User: The target is a phage protein from Hyphomicrobiales, possibly a single domain of it. Where does this 65-residue minibinder sit on it?

Target sequence: MIEVQRVGEGDPLDFEVVVREGESETRHRVTMSDVKSKQLTAGKHTPERCLEAAFRFLLDREPKESILARFDMSVISRYFPEFEQELPRYLSRL

Starting binder: NEEEEEEREELERIINALFELYREARSARDEARRNGDPEAEAIAERIKSIIRRLLAFLLEIQAEQ

Predicted structure:
Amino acid sequence: MIEVQRVGEGDPLDFEVVVREGESETRHRVTMSDVKSKQLTAGKHTPERCLEAAFRFLLDREPKESILARFDMSVISRYFPEFEQELPRYLSRL
Amino acid sequence: NEEEEEEREELERIINALFELYREARSARDEARRNGDPEAEAIAERIKSIIRRLLAFLLEIQAEQ
Repeated sequence: MIEVQRVGEGDPLDFEVVVREGESETRHRVTMSDVKSKQLTAGKHTPERCLEAAFRFLLDREPKESILARFDMSVISRYFPEFEQELPRYLSRL
Repeated sequence: NEEEEEEREELERIINALFELYREARSARDEARRNGDPEAEAIAERIKSIIRRLLAFLLEIQAEQ
């Protein structure tokens, strides 16, 4: 289960993402520019939906404990070059 | 100034190199899984963990510049 909460105003956008699996949870602080959000979603989804889809992509590939505690959204494609190509699939399932 | 700019460029090169190494370690982990080699898999996971922590530290330093 993935929960996304906006925790600040301004640019870049600032979020806390909580990932829960049974009794364990991890928390992640993620930033994303408004421009990047619109680029990634083709303007069709909110930044919160974009982050949920991004975390579903990451969790298919890494356990929640391996996801960085603090990062900017742009970092994901540096770890996984296929991220931007695959993200639309995850957005379509929301 | 020129010295500060050179330091930023060097940090970026180090970060890029660490991302390349991370991806190589992940590839080795995946290959070890395909081959049923749990010792090689565990080594690759440890290397990934170390690189991830270095990247977290260096990315924070970069963001402060």

Reply: Two binder helices cover a site around the target's helical residues Val75, Arg78 and Tyr79, extending to its loop residues Glu62, Leu68, Phe80 and Pro81. All structures and changes in binding described here come from computation, not experiment. Each mutant alters the binder and is compared with the best design so far.

User: What about arginine 23 to isoleucine, arginine 26 to alanine and leucine 55 to methionine together? On helix 1, Arg23 hydrogen-bonds to the target's Arg78 backbone and touches its Pro81, while Arg26 bonds to its Tyr79 backbone and touches its Phe80. Leu55, on helix 2, rests against target Tyr79.

Reply: This mutant is a far poorer predicted binder and cannot be placed reliably on the target. Losing the arginines' hydrogen bonds may be responsible, but the replacements' effects cannot be separated.

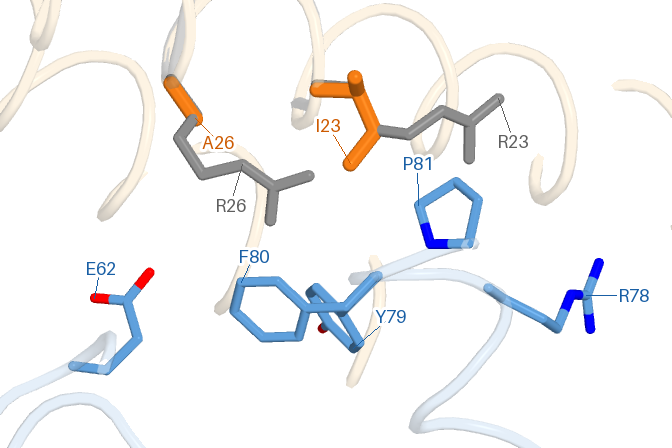
Arginine 23 to isoleucine and arginine 26 to alanine, overlaid on the earlier pose, with old side chains gray, new ones orange and target residues, including Arg78 through Pro81, blue. Each close-up shows one of several predicted models, with close polar atoms joined by dashes; the text goes by what most predictions agree on, which may be fewer bonds.

User: And alanine 56 to isoleucine? Ala56, on helix 2, just grazes target Leu68.

Reply: It underperforms badly in silico, and no dependable binding arrangement emerges. A bulky side chain that branches close to the backbone probably does not fit where alanine's methyl group does.

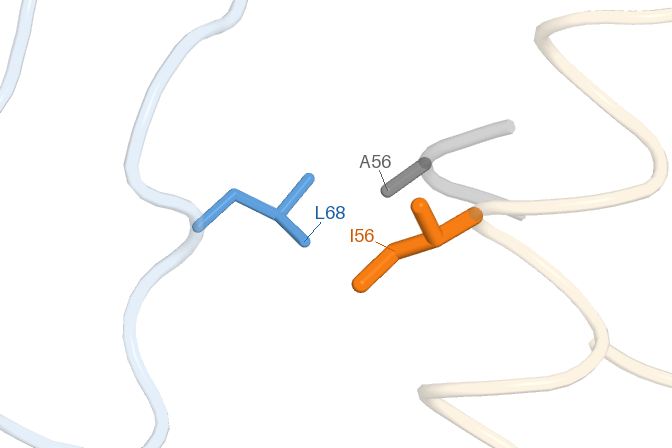
Alanine 56 to isoleucine, beside target Leu68.

User: Phe19, on helix 1, lies against target Arg78 and Tyr79. What does phenylalanine 19 to lysine do?

Reply: The mutant is expected to be a much weaker binder. Its position on the target is uncertain, but lysine presumably both removes a flat packing surface and brings positive charge near target Arg78.

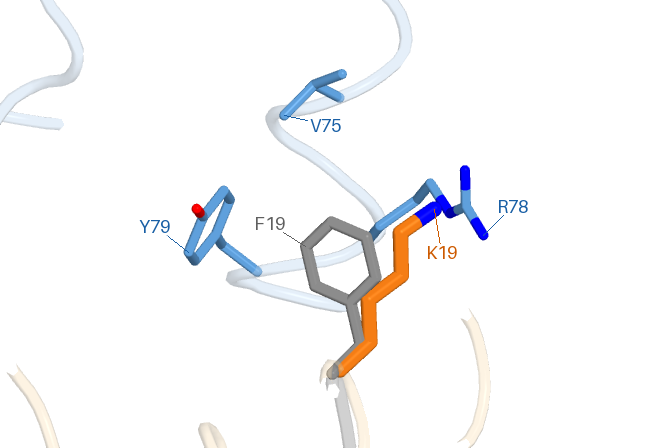
Phenylalanine 19 to lysine, overlaid on the earlier pose, with target Val75, Arg78 and Tyr79.

User: How about tyrosine 22 to leucine, arginine 23 to methionine and arginine 26 to serine? The arginines bond to the target's backbone, and their neighbor Tyr22 hydrogen-bonds to target Glu62 and leans on target Tyr79.

Reply: That combination is a far poorer predicted binder, with no trustworthy model of the complex. Leucine and methionine lack the hydrogen-bond donors, and serine is probably too short to reach. No single replacement can be blamed.

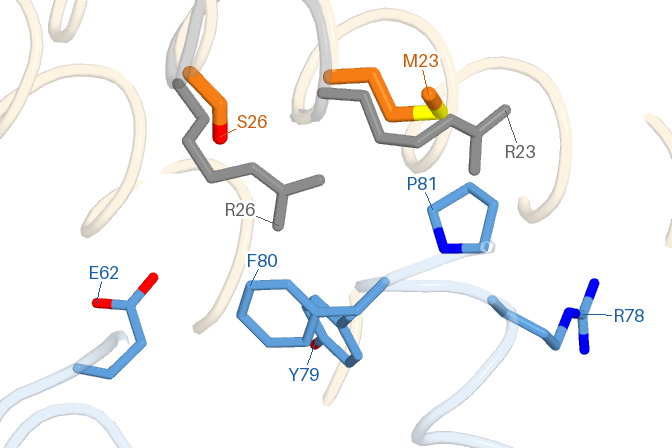
Arginine 23 to methionine and arginine 26 to serine, overlaid on the earlier pose, with target Glu62 and Arg78 through Pro81.

User: Take asparagine 16 to serine, glutamate 41 to alanine and glutamate 45 to isoleucine. Asn16, on helix 1, hydrogen-bonds to target Arg78, while the two helix 2 glutamates make no lasting contact.

Reply: Predicted binding is about the same, so the starting design stays. Ser16 keeps the bond to target Arg78, as its hydroxyl can accept a hydrogen bond much as an amide does. Ala41 and Ile45 stay out of the interface.

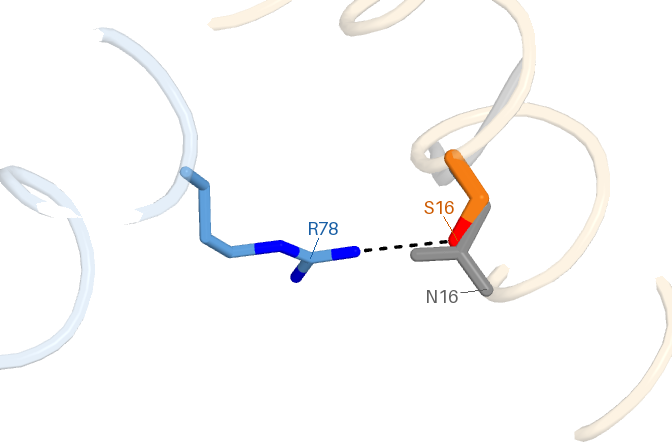
Asparagine 16 to serine, beside target Arg78.

User: Lys48, on helix 2, forms a salt bridge with target Glu62. What happens with lysine 48 to arginine?

Reply: A weaker binder is expected. Arg48 keeps the charge but holds no steady contact with the target, suggesting that the bridge depends on lysine's length and compact tip as well.

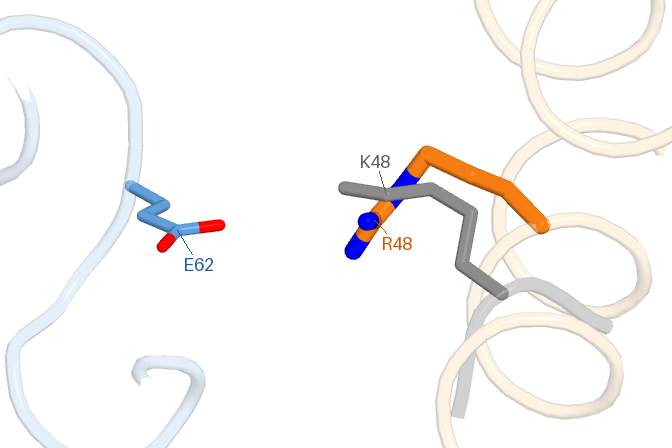
Lysine 48 to arginine, with target Glu62.

User: What about alanine 56 to methionine, where the alanine brushes target Leu68?

Reply: This mutant underperforms in silico. Met56 only skims target Leu68, Ala69 and Arg70. Room seems limited here, and methionine's flexibility may explain why it costs less than isoleucine.

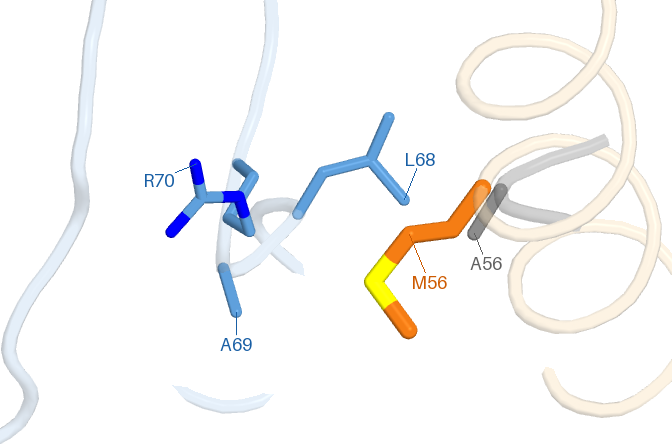
Alanine 56 to methionine, with target Leu68, Ala69 and Arg70.

User: And asparagine 16 to serine alone, at the hydrogen bond to target Arg78?

Reply: It is a better predicted binder and becomes the best design so far, so Ser16 is carried forward. Serine bonds to target Arg78 just as asparagine does, so the contacts do not explain the gain. The replacements at binder positions 41 and 45 apparently offset it in the earlier mutant.

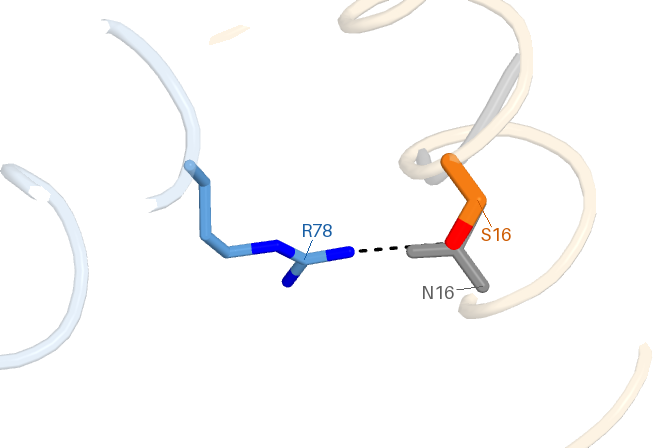
Asparagine 16 to serine, with target Arg78.

User: Glu12, on helix 1, makes a salt bridge with target Arg78. How does glutamate 12 to glutamine fare?

Reply: It is expected to be a weaker binder. Gln12 has no stable partner on the target. Since glutamine is similar in size but neutral, the negative charge is probably what holds this contact.

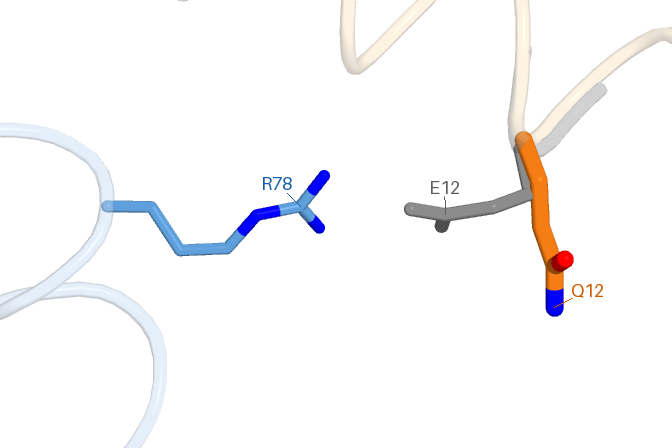
Glutamate 12 to glutamine, with target Arg78.

User: What of leucine 59 to lysine? Leu59, on helix 2, sits against target Val75.

Reply: The mutant underperforms by a wide margin in silico. Lys59 gives up that packing and lies near the positive target Arg78. Elsewhere, binder Glu45 approaches the likewise negative target Glu62, and binder Arg52 settles against target Tyr79. Lost hydrophobic contact and charge repulsion are the likely causes.

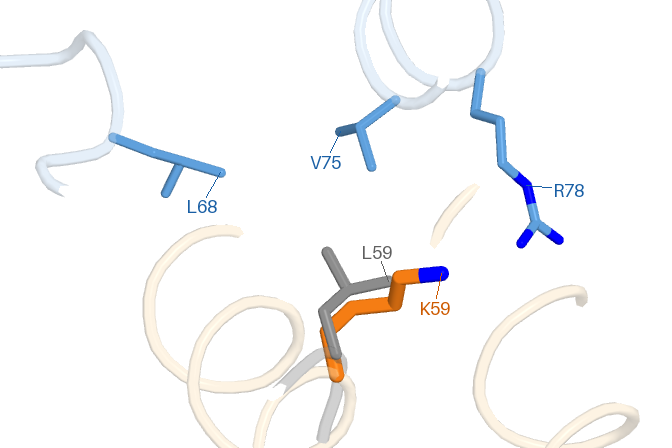
Leucine 59 to lysine, with target Leu68, Val75 and Arg78.

User: And glutamate 4 to threonine? Glu4, early in helix 1, has no regular contact with the target.

Reply: Predicted binding is essentially unchanged, and the replacement is not kept. Thr4 does not engage the target either, which probably explains it.

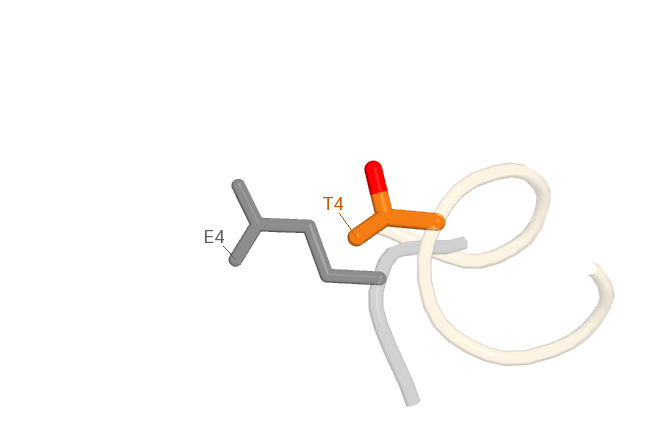
Glutamate 4 to threonine, with no target residue near enough to show.

User: Consider glutamate 12 to tyrosine, phenylalanine 19 to valine and leucine 59 to phenylalanine. Glu12 pairs with target Arg78, Phe19 covers target Arg78 and Tyr79, and Leu59 meets target Val75.

Reply: The result is a far poorer predicted binder that finds no convincing seat on the target. The lost charge at 12, the smaller side chain at 19 and the larger one at 59 could each contribute.

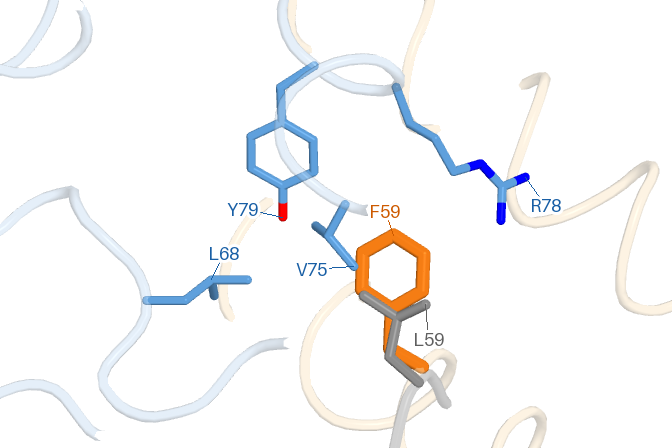
Leucine 59 to phenylalanine, with target Leu68, Val75, Arg78 and Tyr79.

User: Ile50, on helix 2, makes no persistent target contact. What does isoleucine 50 to glutamate do?

Reply: It performs about equally in silico and is not adopted. Glu50 also stays clear of the target, so this position seems able to take a charge.

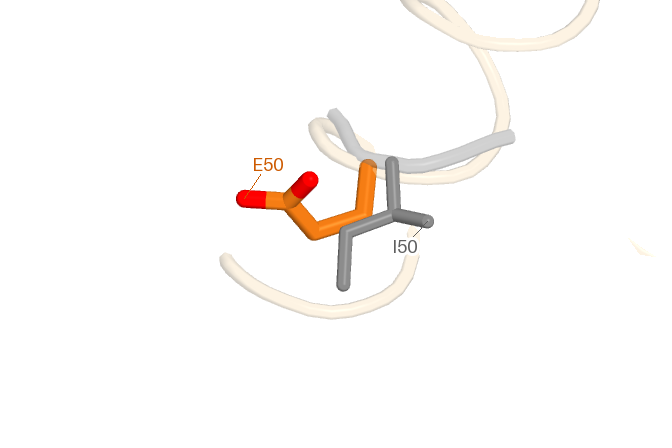
Isoleucine 50 to glutamate, with no target residue close enough to draw.

User: What about glutamate 12 to asparagine, arginine 23 to glutamate and alanine 56 to glutamine? Glu12 bridges to target Arg78, Arg23 holds that residue's backbone and touches target Pro81, and Ala56 lightly meets target Leu68.

Reply: This mutant is expected to be a weaker binder. Asn12 and Glu23 both lose hold of the target, while Gln56 packs against target Leu68 and hydrogen-bonds to the backbone of target Ala69 and Arg70. Those new contacts apparently do not make up for the losses, though glutamine's own effect is not isolated.

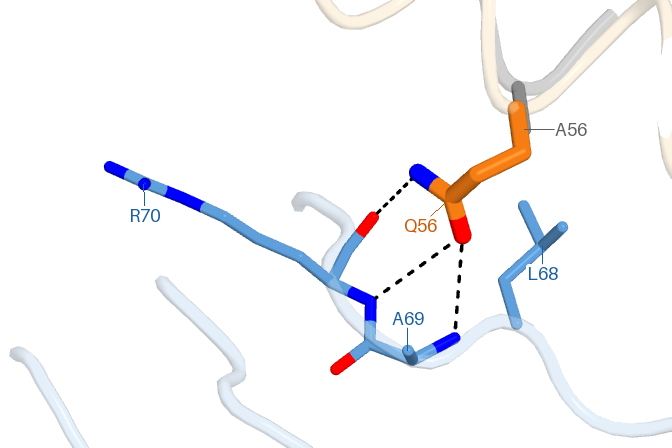
Alanine 56 to glutamine, with target Leu68, Ala69 and Arg70.

User: And alanine 28 to threonine, at a helix 1 position without a steady target partner?

Reply: Little changes in predicted binding, and alanine stays. Thr28 gains no partner, so its extra bulk presumably falls outside the interface.

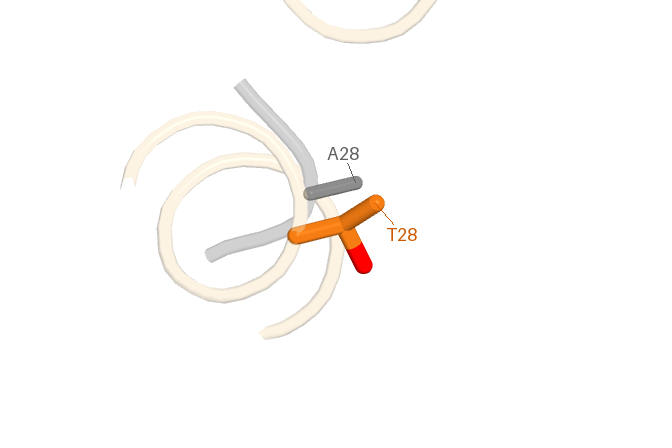
Alanine 28 to threonine, with no target residue within drawing range.

User: How about glutamate 12 to methionine, lysine 48 to asparagine and leucine 59 to methionine? The first two old residues form salt bridges with target Arg78 and Glu62 respectively, and Leu59 touches target Val75.

Reply: In silico, it underperforms severely. Met12 and Asn48 make no lasting contact, while Met59 and binder Arg52 lie against target Tyr79. The binder also loses hydrogen bonds from Ser16 to target Arg78 and from Arg26 to the target's Tyr79 backbone, plus a salt bridge from Glu60 to target Arg70. Removing charged anchors may let the whole interface shift.

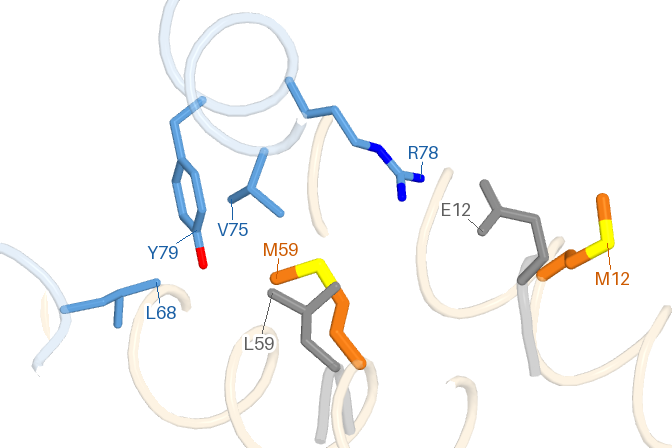
Leucine 59 to methionine and glutamate 12 to methionine, with target Leu68, Val75, Arg78 and Tyr79.

User: Take isoleucine 15 to leucine, arginine 26 to phenylalanine and alanine 40 to arginine. On helix 1, Ile15 grazes target Arg78, and Arg26 bonds to the target's Tyr79 backbone and touches its Phe80. Ala40, on helix 2, has no regular contact.

Reply: This mutant outperforms the best design so far in silico, and all three replacements are carried forward. Phe26 gives up the hydrogen bond but packs against target Arg61, Glu62 and Phe80. Binder Phe19 now also reaches target Val75, and binder Arg23 rests on target Tyr79. Leu15 still only grazes target Arg78, and Arg40 has no steady partner. Broader packing by the new ring is a plausible reason, although no mutant tests it alone.

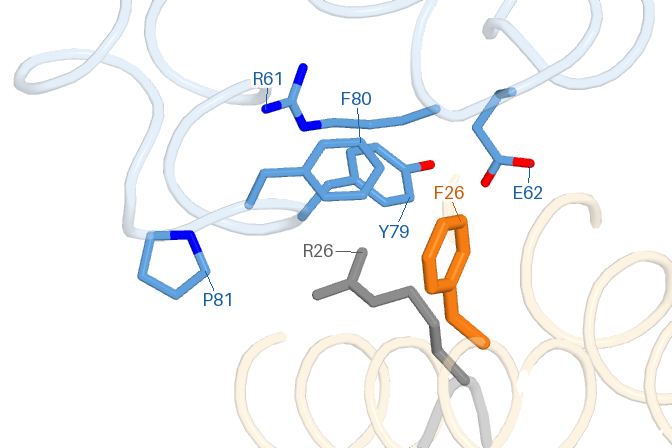
Arginine 26 to phenylalanine, with target Arg61, Glu62, Tyr79, Phe80 and Pro81.

User: What does leucine 21 to alanine do? Leu21, on helix 1, has no sustained contact with the target.

Reply: It is a comparable predicted binder and is not kept. Ala21 stays off the target too. Binder Arg29 and Arg52 gain hydrogen bonds to the backbone of target Arg61 and Ser66 respectively, without evident benefit.

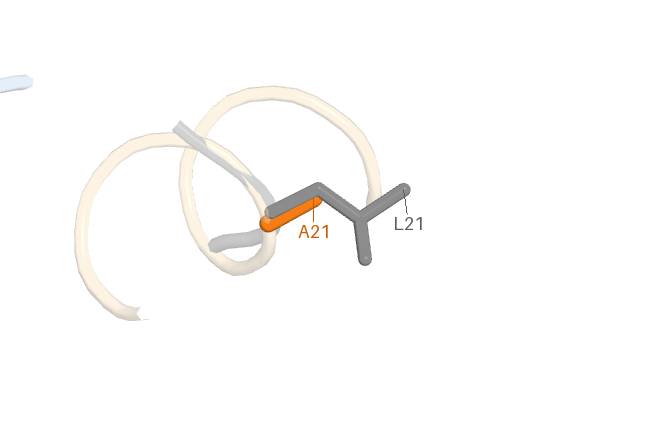
Leucine 21 to alanine, with no target residue close enough to appear.

User: Which design is best overall?

Reply: The one combining isoleucine 15 to leucine, asparagine 16 to serine, arginine 26 to phenylalanine and alanine 40 to arginine. It is a far better predicted binder than the starting design, and its interface is modelled with confidence.

Final sequence: NEEEEEEREELERILSALFELYREAFSARDEARRNGDPEREAIAERIKSIIRRLLAFLLEIQAEQ

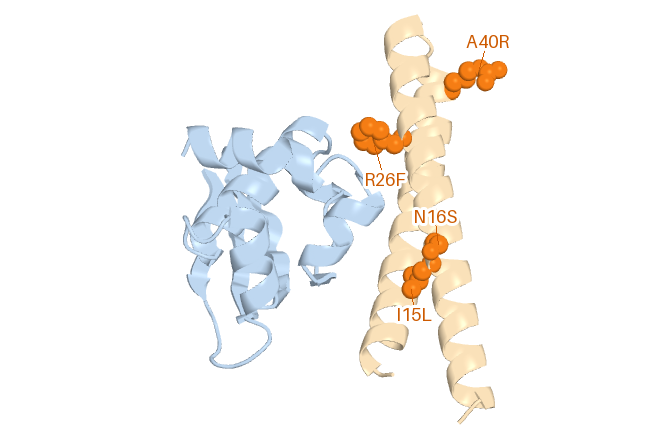
The whole final complex, with the target pale blue, the binder pale orange and side chains that differ from the start as orange spheres.

User: So what does this target want from a binder?

Reply: The predictions favor a hydrophobic center, with binder Phe19, Leu55 and Leu59 covering the target's Val75 and Tyr79. Around it they favor matched polar groups: Glu12 and Ser16 for target Arg78, Arg23 for that residue's backbone, and Lys48 and Tyr22 for target Glu62. An aromatic ring at binder position 26 suits the patch at target Arg61, Glu62 and Phe80, at least alongside Leu15 and Arg40. Binder Arg52 and Glu60 meet target Ser66 and Arg70 respectively, though no mutant tests them.

The predictions disfavor lysine at binder positions 19 and 59, neutralizing Glu12, exchanging Lys48 even for arginine, and enlarging Ala56 to isoleucine or methionine. The replacements tried away from the interface at binder positions 4, 21, 28 and 50 make little predicted difference.